The target is the retrotransposon gag domain-containing protein of Austropuccinia psidii MF-1.

Target sequence: MDIQNESLSSEKEALKQLPEPSSWPKFSRTGEYDHMELIDYIYGLFIYVPSISDYWITARLNKAFKGHASIWYTKMKQIHGRRNWPWWKSEIIKEDSKGTWI

Starting nanobody, numbered sequentially rather than by an antibody scheme: QVQLVESGGRLVQTGGSLRLSCAASGDTFNIEFMGWFRQAPGKEREFVAAIDADRGKTYYADSVAGRFTISRDNAKNTVALQMNSLKPEDTAIYYCAALGGTENTPIYVYWGQGTQVTVSS

The two are predicted to dock like this:
Amino acid sequence: MDIQNESLSSEKEALKQLPEPSSWPKFSRTGEYDHMELIDYIYGLFIYVPSISDYWITARLNKAFKGHASIWYTKMKQIHGRRNWPWWKSEIIKEDSKGTWI
Amino acid sequence: QVQLVESGGRLVQTGGSLRLSCAASGDTFNIEFMGWFRQAPGKEREFVAAIDADRGKTYYADSVAGRFTISRDNAKNTVALQMNSLKPEDTAIYYCAALGGTENTPIYVYWGQGTQVTVSS
Repeated sequence: MDIQNESLSSEKEALKQLPEPSSWPKFSRTGEYDHMELIDYIYGLFIYVPSISDYWITARLNKAFKGHASIWYTKMKQIHGRRNWPWWKSEIIKEDSKGTWI
Repeated sequence: QVQLVESGGRLVQTGGSLRLSCAASGDTFNIEFMGWFRQAPGKEREFVAAIDADRGKTYYADSVAGRFTISRDNAKNTVALQMNSLKPEDTAIYYCAALGGTENTPIYVYWGQGTQVTVSS
């Protein structure tokens, strides 16, 4: 019996190659790490492991925020519920253009 | 629907150079990134390089950084991979990929059929 589970996109194996979510760089509006660098970091996760589910990333997206940006993130999640990454990217860009993050 | 067509794979000697090209056609409006992955026999497909469709931000695997360069050609739905200082461990099938999505869809990936690169000693 020769069962080859040929899962080239096995989510479990792919996840080993990503940084732990607790170690993700955290964006705040007062640090050197700006909103475009945050966007680039998250896209980097998808690019590096394209089989990863959008929800796996966005469900843990709180790990990429701190300070006032974390407060903003929490409020947006409460108001809008579950959203995919392209939605969050758009909202991050909009909020930065306002200069408030509140 | 997006179609990806690779070209340029061939046999080269260690230390040589090779340029791969990939053209995207079809519904390319929502493509965010284009790039290259490779798969050697008996190994998992691995990331090589990618470029942002709008801003030109580039990404490279550690194993190719400094040796490979990804760029967009004048037709913005076409990308190239310049591979220099090739090593036998670069031998693989190279796949073009296009990554995109919308607010109403999860991130998706389209794949090309692959082009063989063989680096001989």

Every structure and binding outcome here is a computational prediction, not a measured result.

Step 1. With T105G+I107F in CDR3, binding is expected to decrease relative to the starting design, which remains the parent. Gly105 keeps the backbone hydrogen bond to target Asn84, and Phe107 adds target Asp54 to the Phe46 and Pro86 that isoleucine covered. Polar contacts also appear elsewhere, so the contacts do not explain the decline.

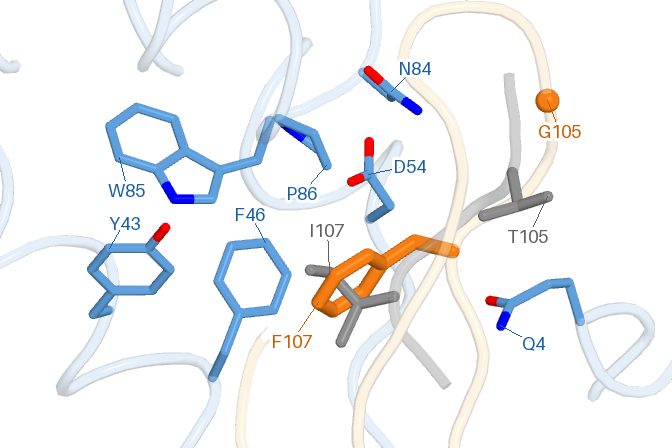
T105G+I107F near target Phe46, Asp54, Asn84 and Pro86, with old side chains gray, new ones orange and target residues blue. Here and below, any dashes link polar atoms that lie close in one sampled model; the text follows the consensus of the predictions, so the two can differ.

Step 2. Once P106K is in CDR3, predicted affinity is lower. Binder Pro106 grazes target Asp54 and Asn84, while lysine only brushes Asn84 and forms no salt bridge with Asp54. Proline may matter mainly for stiffening the loop.

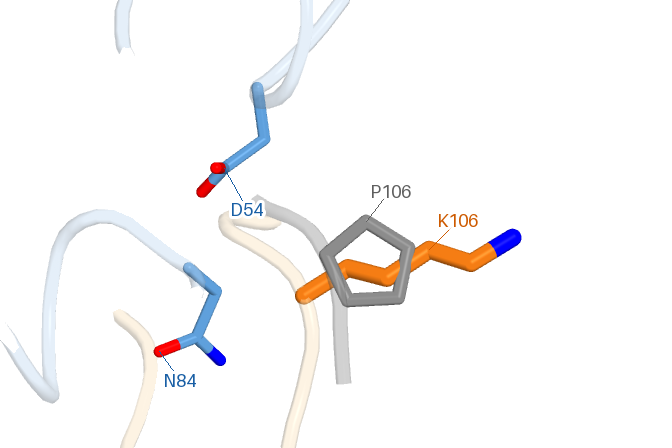
P106K beside target Asp54 and Asn84.

Step 3. The swap modeled is G101F in CDR3, and it appears to leave binding about the same. Glycine only skims target Pro86, whereas the ring rests against target Tyr43, Phe46 and Trp85. Losses elsewhere may cancel that gain: binder Leu99, Glu103 and Thr105 give up contacts with target Phe46, Trp87 and Asn84, respectively. The parent keeps glycine.

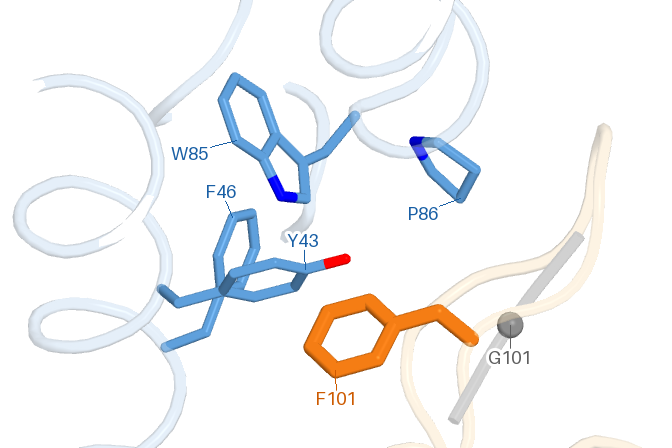
G101F among target Tyr43, Phe46, Trp85 and Pro86.

Step 4. What G101T does to predicted binding is reduce it sharply. The binder can no longer be placed reliably, so there are no new contacts to read. Since phenylalanine is tolerated, size alone is an unlikely cause; a polar, beta-branched residue may distort the loop.

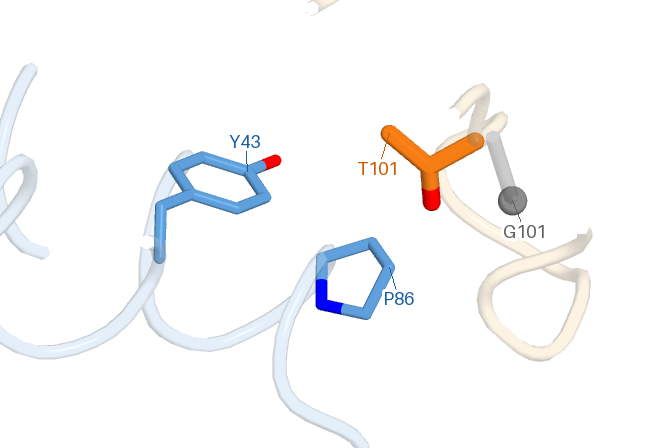
G101T with target Tyr43 and Pro86.

Step 5. With G101N, binding is expected to fall far below the parent's, and the pose is again uncertain. Taken together, the swaps at this position suggest that polar side chains fit poorly beside the target's aromatic patch. Gly101 stays.

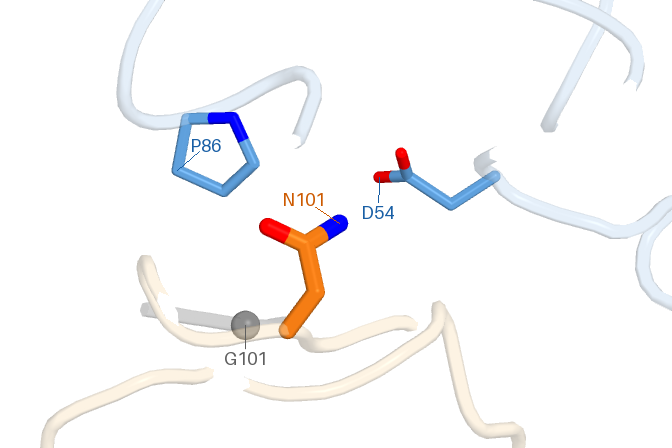
G101N with target Asp54 and Pro86.

Step 6. Once T102Q is in CDR3, computed affinity is lower. The parent's Thr102 makes a backbone hydrogen bond to target Asn84, while the variant has no dependable pose. Glutamine could in principle make the same bond, so threonine may help by shaping the backbone.

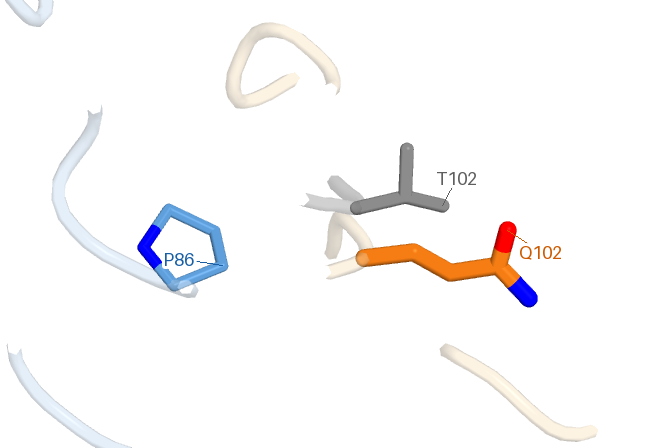
T102Q near target Pro86.

Step 7. The variant modeled is Y59K+E103Q+T105N+P106K, and it appears to impair binding severely. In the parent, CDR2 Tyr59 lies against target Ile47, CDR3 Glu103 and Thr105 make backbone hydrogen bonds to target Asn84, and Glu103 also leans on target Trp87. The variant's placement is too uncertain to compare. P106K is unfavorable alone, but the shares of the other swaps are unknown.

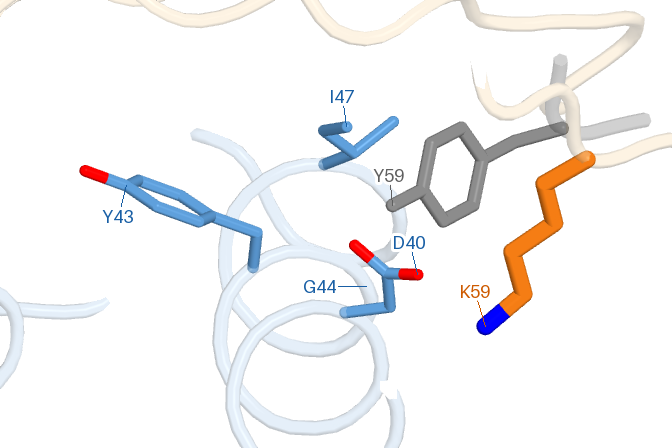
Y59K with target Asp40, Tyr43, Gly44 and Ile47.

Step 8. What F33Y+V109W does to predicted binding is improve it greatly, and this variant becomes the parent. In CDR1, Tyr33 covers target Tyr43 and Ile47 as phenylalanine did. In CDR3, valine reached only target Pro50, whereas Trp109 spans Ile47 and Pro50. Binder Glu32 gains a hydrogen bond to target Tyr43, and binder Glu103 and Ile107 reach target Ser90 and Asp54, although binder Leu99 leaves target Phe46 and Ile47. The broad indole plausibly buries more of this hydrophobic surface, but neither swap is tested alone.

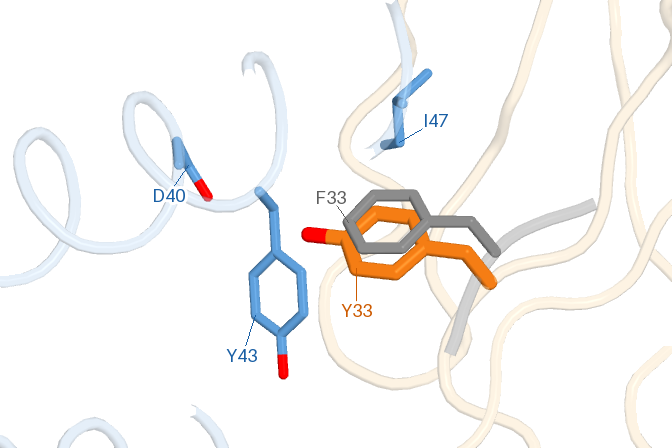
F33Y with target Asp40, Tyr43 and Ile47.

Step 9. With Y59T in CDR2, binding is expected to stay about level with the new parent. Tyr59 hydrogen-bonds to the backbone of target Asp40 and lies over Gly44 and Ile47; threonine meets target Tyr48 instead. Binder Trp109 gains a hydrogen bond to the backbone of target Phe46, which may compensate. The ring seems dispensable, but the swap is not carried forward.

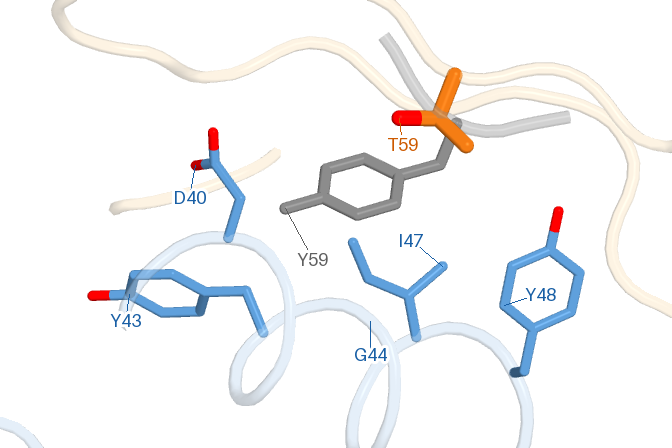
Y59T near target Asp40, Gly44, Ile47 and Tyr48.

Step 10. Once E32H is in CDR1, predicted affinity is higher, and the swap joins the parent. Histidine gives up glutamate's salt bridge with target Lys89, keeps the hydrogen bond to target Tyr43, and adds packing against that tyrosine and target Pro86. A ring that both packs and hydrogen-bonds seems to suit this site better than a charge pair does.

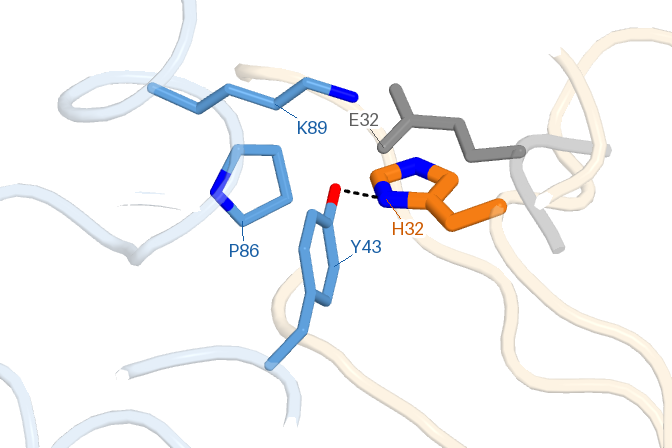
E32H among target Tyr43, Pro86 and Lys89.

Step 11. The swap modeled is N30S in CDR1, and it appears to leave binding essentially unaffected. Neither side chain makes lasting contact with the target, which fits the neutral result. Asn30 stays.

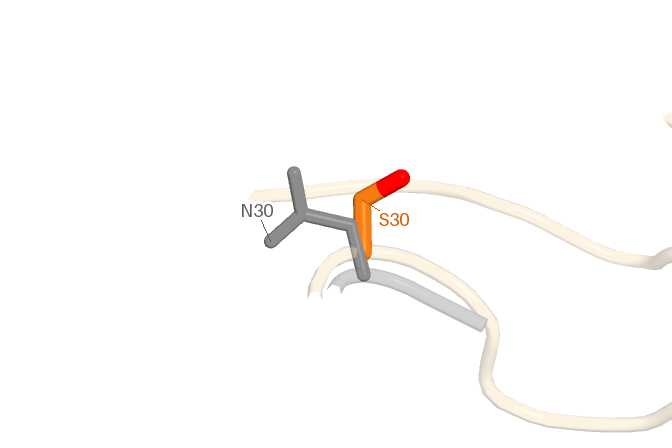
N30S, with no target residue near enough to draw.

Step 12. What I107P in CDR3 does to predicted binding is reduce it. Proline still sits against target Phe46, Asp54, Trp85 and Pro86, but isoleucine's backbone hydrogen bond to Asp54 disappears, as fits a residue with no amide hydrogen. Binder His32 also loses its bond to target Tyr43 and its contact with Pro86. These losses are the likely cost.

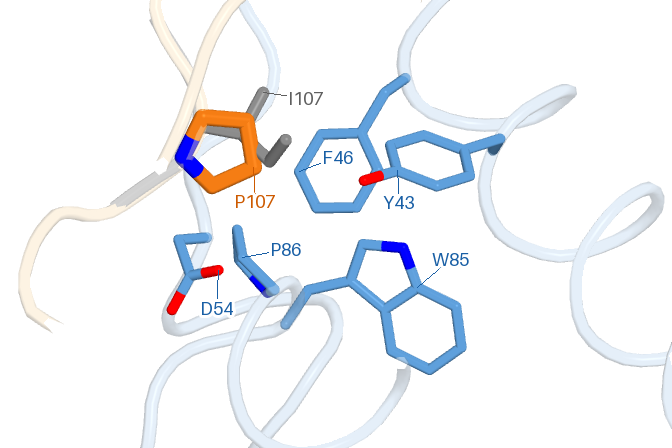
I107P among target Phe46, Asp54, Trp85 and Pro86.

Step 13. With R55K+Y59Q+T102V+I107F, binding is expected to drop far below the parent's. The binder adopts a different pose. In CDR2, Lys55 loses arginine's packing with target Met36 and salt bridge with Asp40, and Gln59 bonds to the backbone of target Ile47 rather than Asp40. In CDR3, Val102 lacks the bond to target Asn84, and Phe107 leaves the target's Phe46 patch for Leu18, Pro19, Gly44, Leu45 and Tyr48. No single swap can be blamed for this rearrangement.

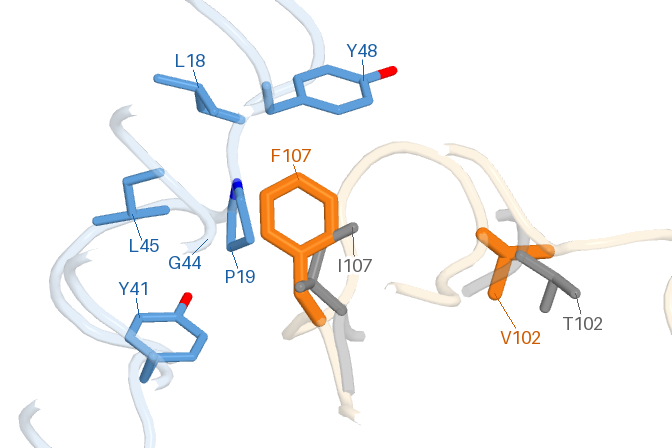
T102V+I107F near target Leu18, Pro19, Leu45 and Tyr48, with the old binder laid onto the new pose.

Step 14. Once H32E+Y33A+T102N+W109V is in the sequence, computed affinity is much lower. The pose shifts, leaving Glu32 with only a backbone hydrogen bond to target Tyr43, and Ala33 scarcely reaching target Tyr43 and Ile47. Asn102 and Val109 have no stable partner. Shrinking binder positions 33 and 109 together probably strips cover from the hydrophobic helix face, though the effects cannot be separated.

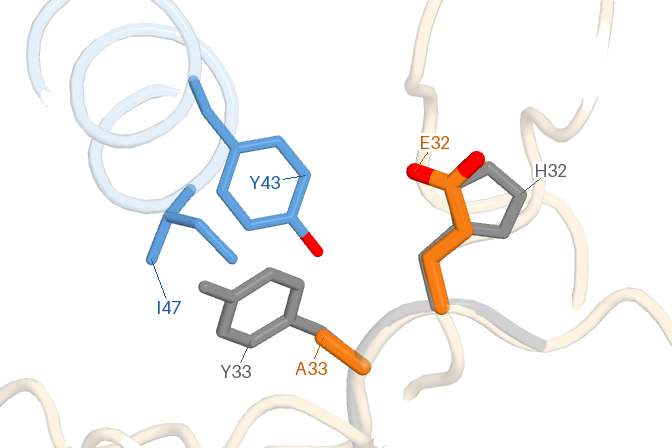
H32E+Y33A by target Tyr43 and Ile47, with the old binder laid onto the new pose.

Step 15. The variant modeled is Y33W+T102Y+N104T+W109L, and it appears to impair binding greatly. No trustworthy pose emerges. Tryptophan may crowd target Tyr43 and Ile47, leucine may cover target Ile47 and Pro50 less well, or the swaps at 102 and 104 may disturb CDR3 beside target Asn84, but these remain guesses.

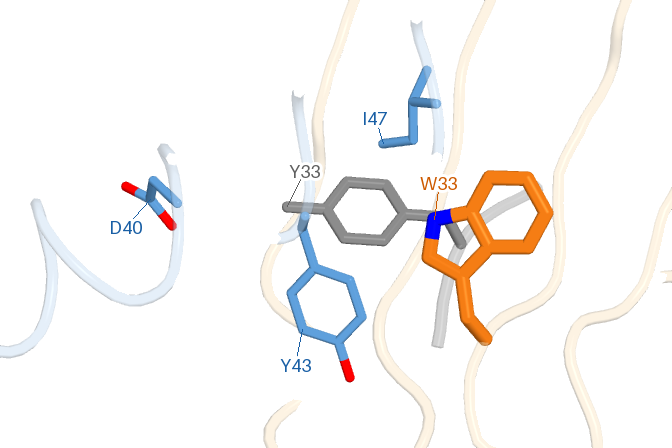
Y33W with target Asp40, Tyr43 and Ile47.

Step 16. What R55I in CDR2 does to predicted binding is reduce it. Arginine lies along target Met36 and pairs with Asp40, whereas isoleucine has no charge and merely grazes target Met36 and Ile93. The pose shifts: binder Asp52 and Asp54 form salt bridges with target Lys89, while binder His32 and Ala50 lose target Tyr43 and Ile47. Arg55 seems to help hold the binder in register, and it stays.

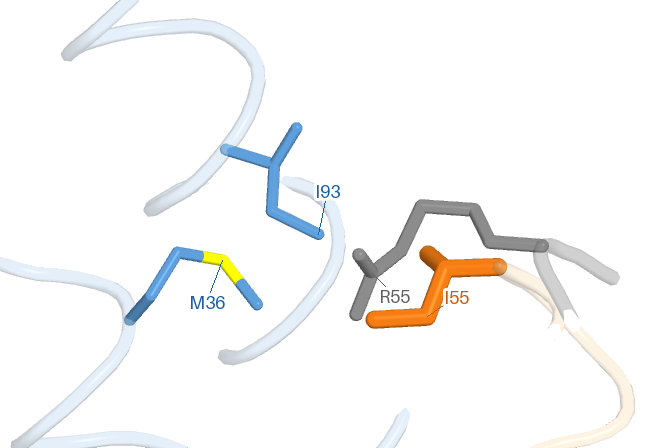
R55I near target Met36 and Ile93, with the old binder laid onto the new pose.

Step 17. With Y33I+A53W+G100A+N104D, binding is expected to increase, and the variant replaces the parent. Ile33 covers target Tyr43 and Ile47 as tyrosine did. Binder positions 53 in CDR2 and 100 in CDR3 make no persistent contact before or after, and Asp104, like asparagine, only brushes target Asn84. Binder Leu99 and Trp109 both gain packing against target Phe46, so the benefit may be indirect, through loop shape. It cannot be assigned to one swap.

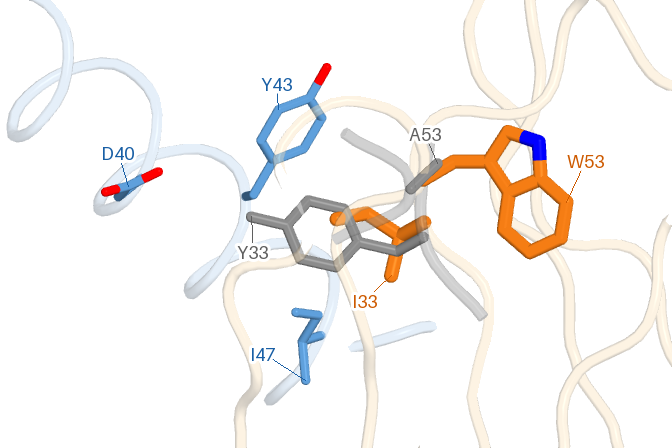
Y33I+A53W with target Asp40, Tyr43 and Ile47.

The best design is the step 17 variant, which carries E32H+F33I+A53W+G100A+N104D+V109W relative to the start. It is predicted to bind far better than the starting nanobody, and its interface is modeled with confidence.

Final sequence: QVQLVESGGRLVQTGGSLRLSCAASGDTFNIHIMGWFRQAPGKEREFVAAIDWDRGKTYYADSVAGRFTISRDNAKNTVALQMNSLKPEDTAIYYCAALAGTEDTPIYWYWGQGTQVTVSS

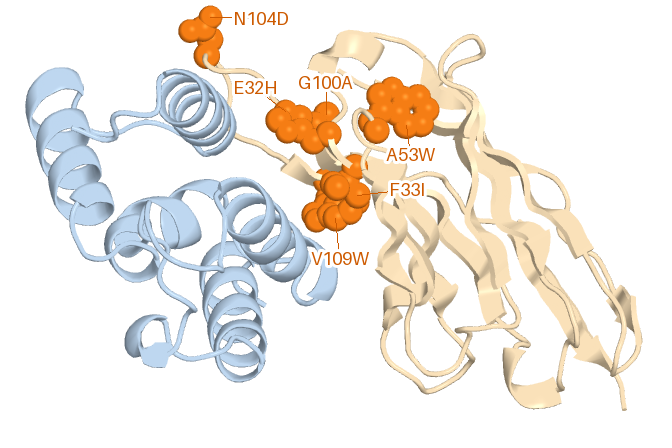
The whole final complex, with the target pale blue, the binder pale orange and side chains that differ from the start as orange spheres.

The predictions favor a binder that covers the target's hydrophobic stretch of Tyr43, Phe46, Ile47 and Pro50. That means histidine at binder position 32 to bond to and pack against Tyr43, a sizeable hydrophobic side chain at 33 that need not be aromatic, and probably tryptophan at 109. Binder Leu99 and framework Phe37, Phe47 and Trp111 extend the cover. Around this core, the models favor the long, positive Arg55 against target Met36 and Asp40, and Ile107, which packs by target Phe46, Trp85 and Pro86 while making a backbone bond to target Asp54. They also favor a CDR3 shape that preserves the backbone bonds from Thr102, Glu103 and Thr105 to target Asn84.

Binder positions 30 and 59 tolerate the small polar residues tried singly. The predictions argue against threonine or asparagine at 101, glutamine at 102, lysine at 106, proline at 107 and isoleucine at 55. Extra contacts alone do not ensure a predicted gain, especially when they come with a shifted pose or lost backbone bonds.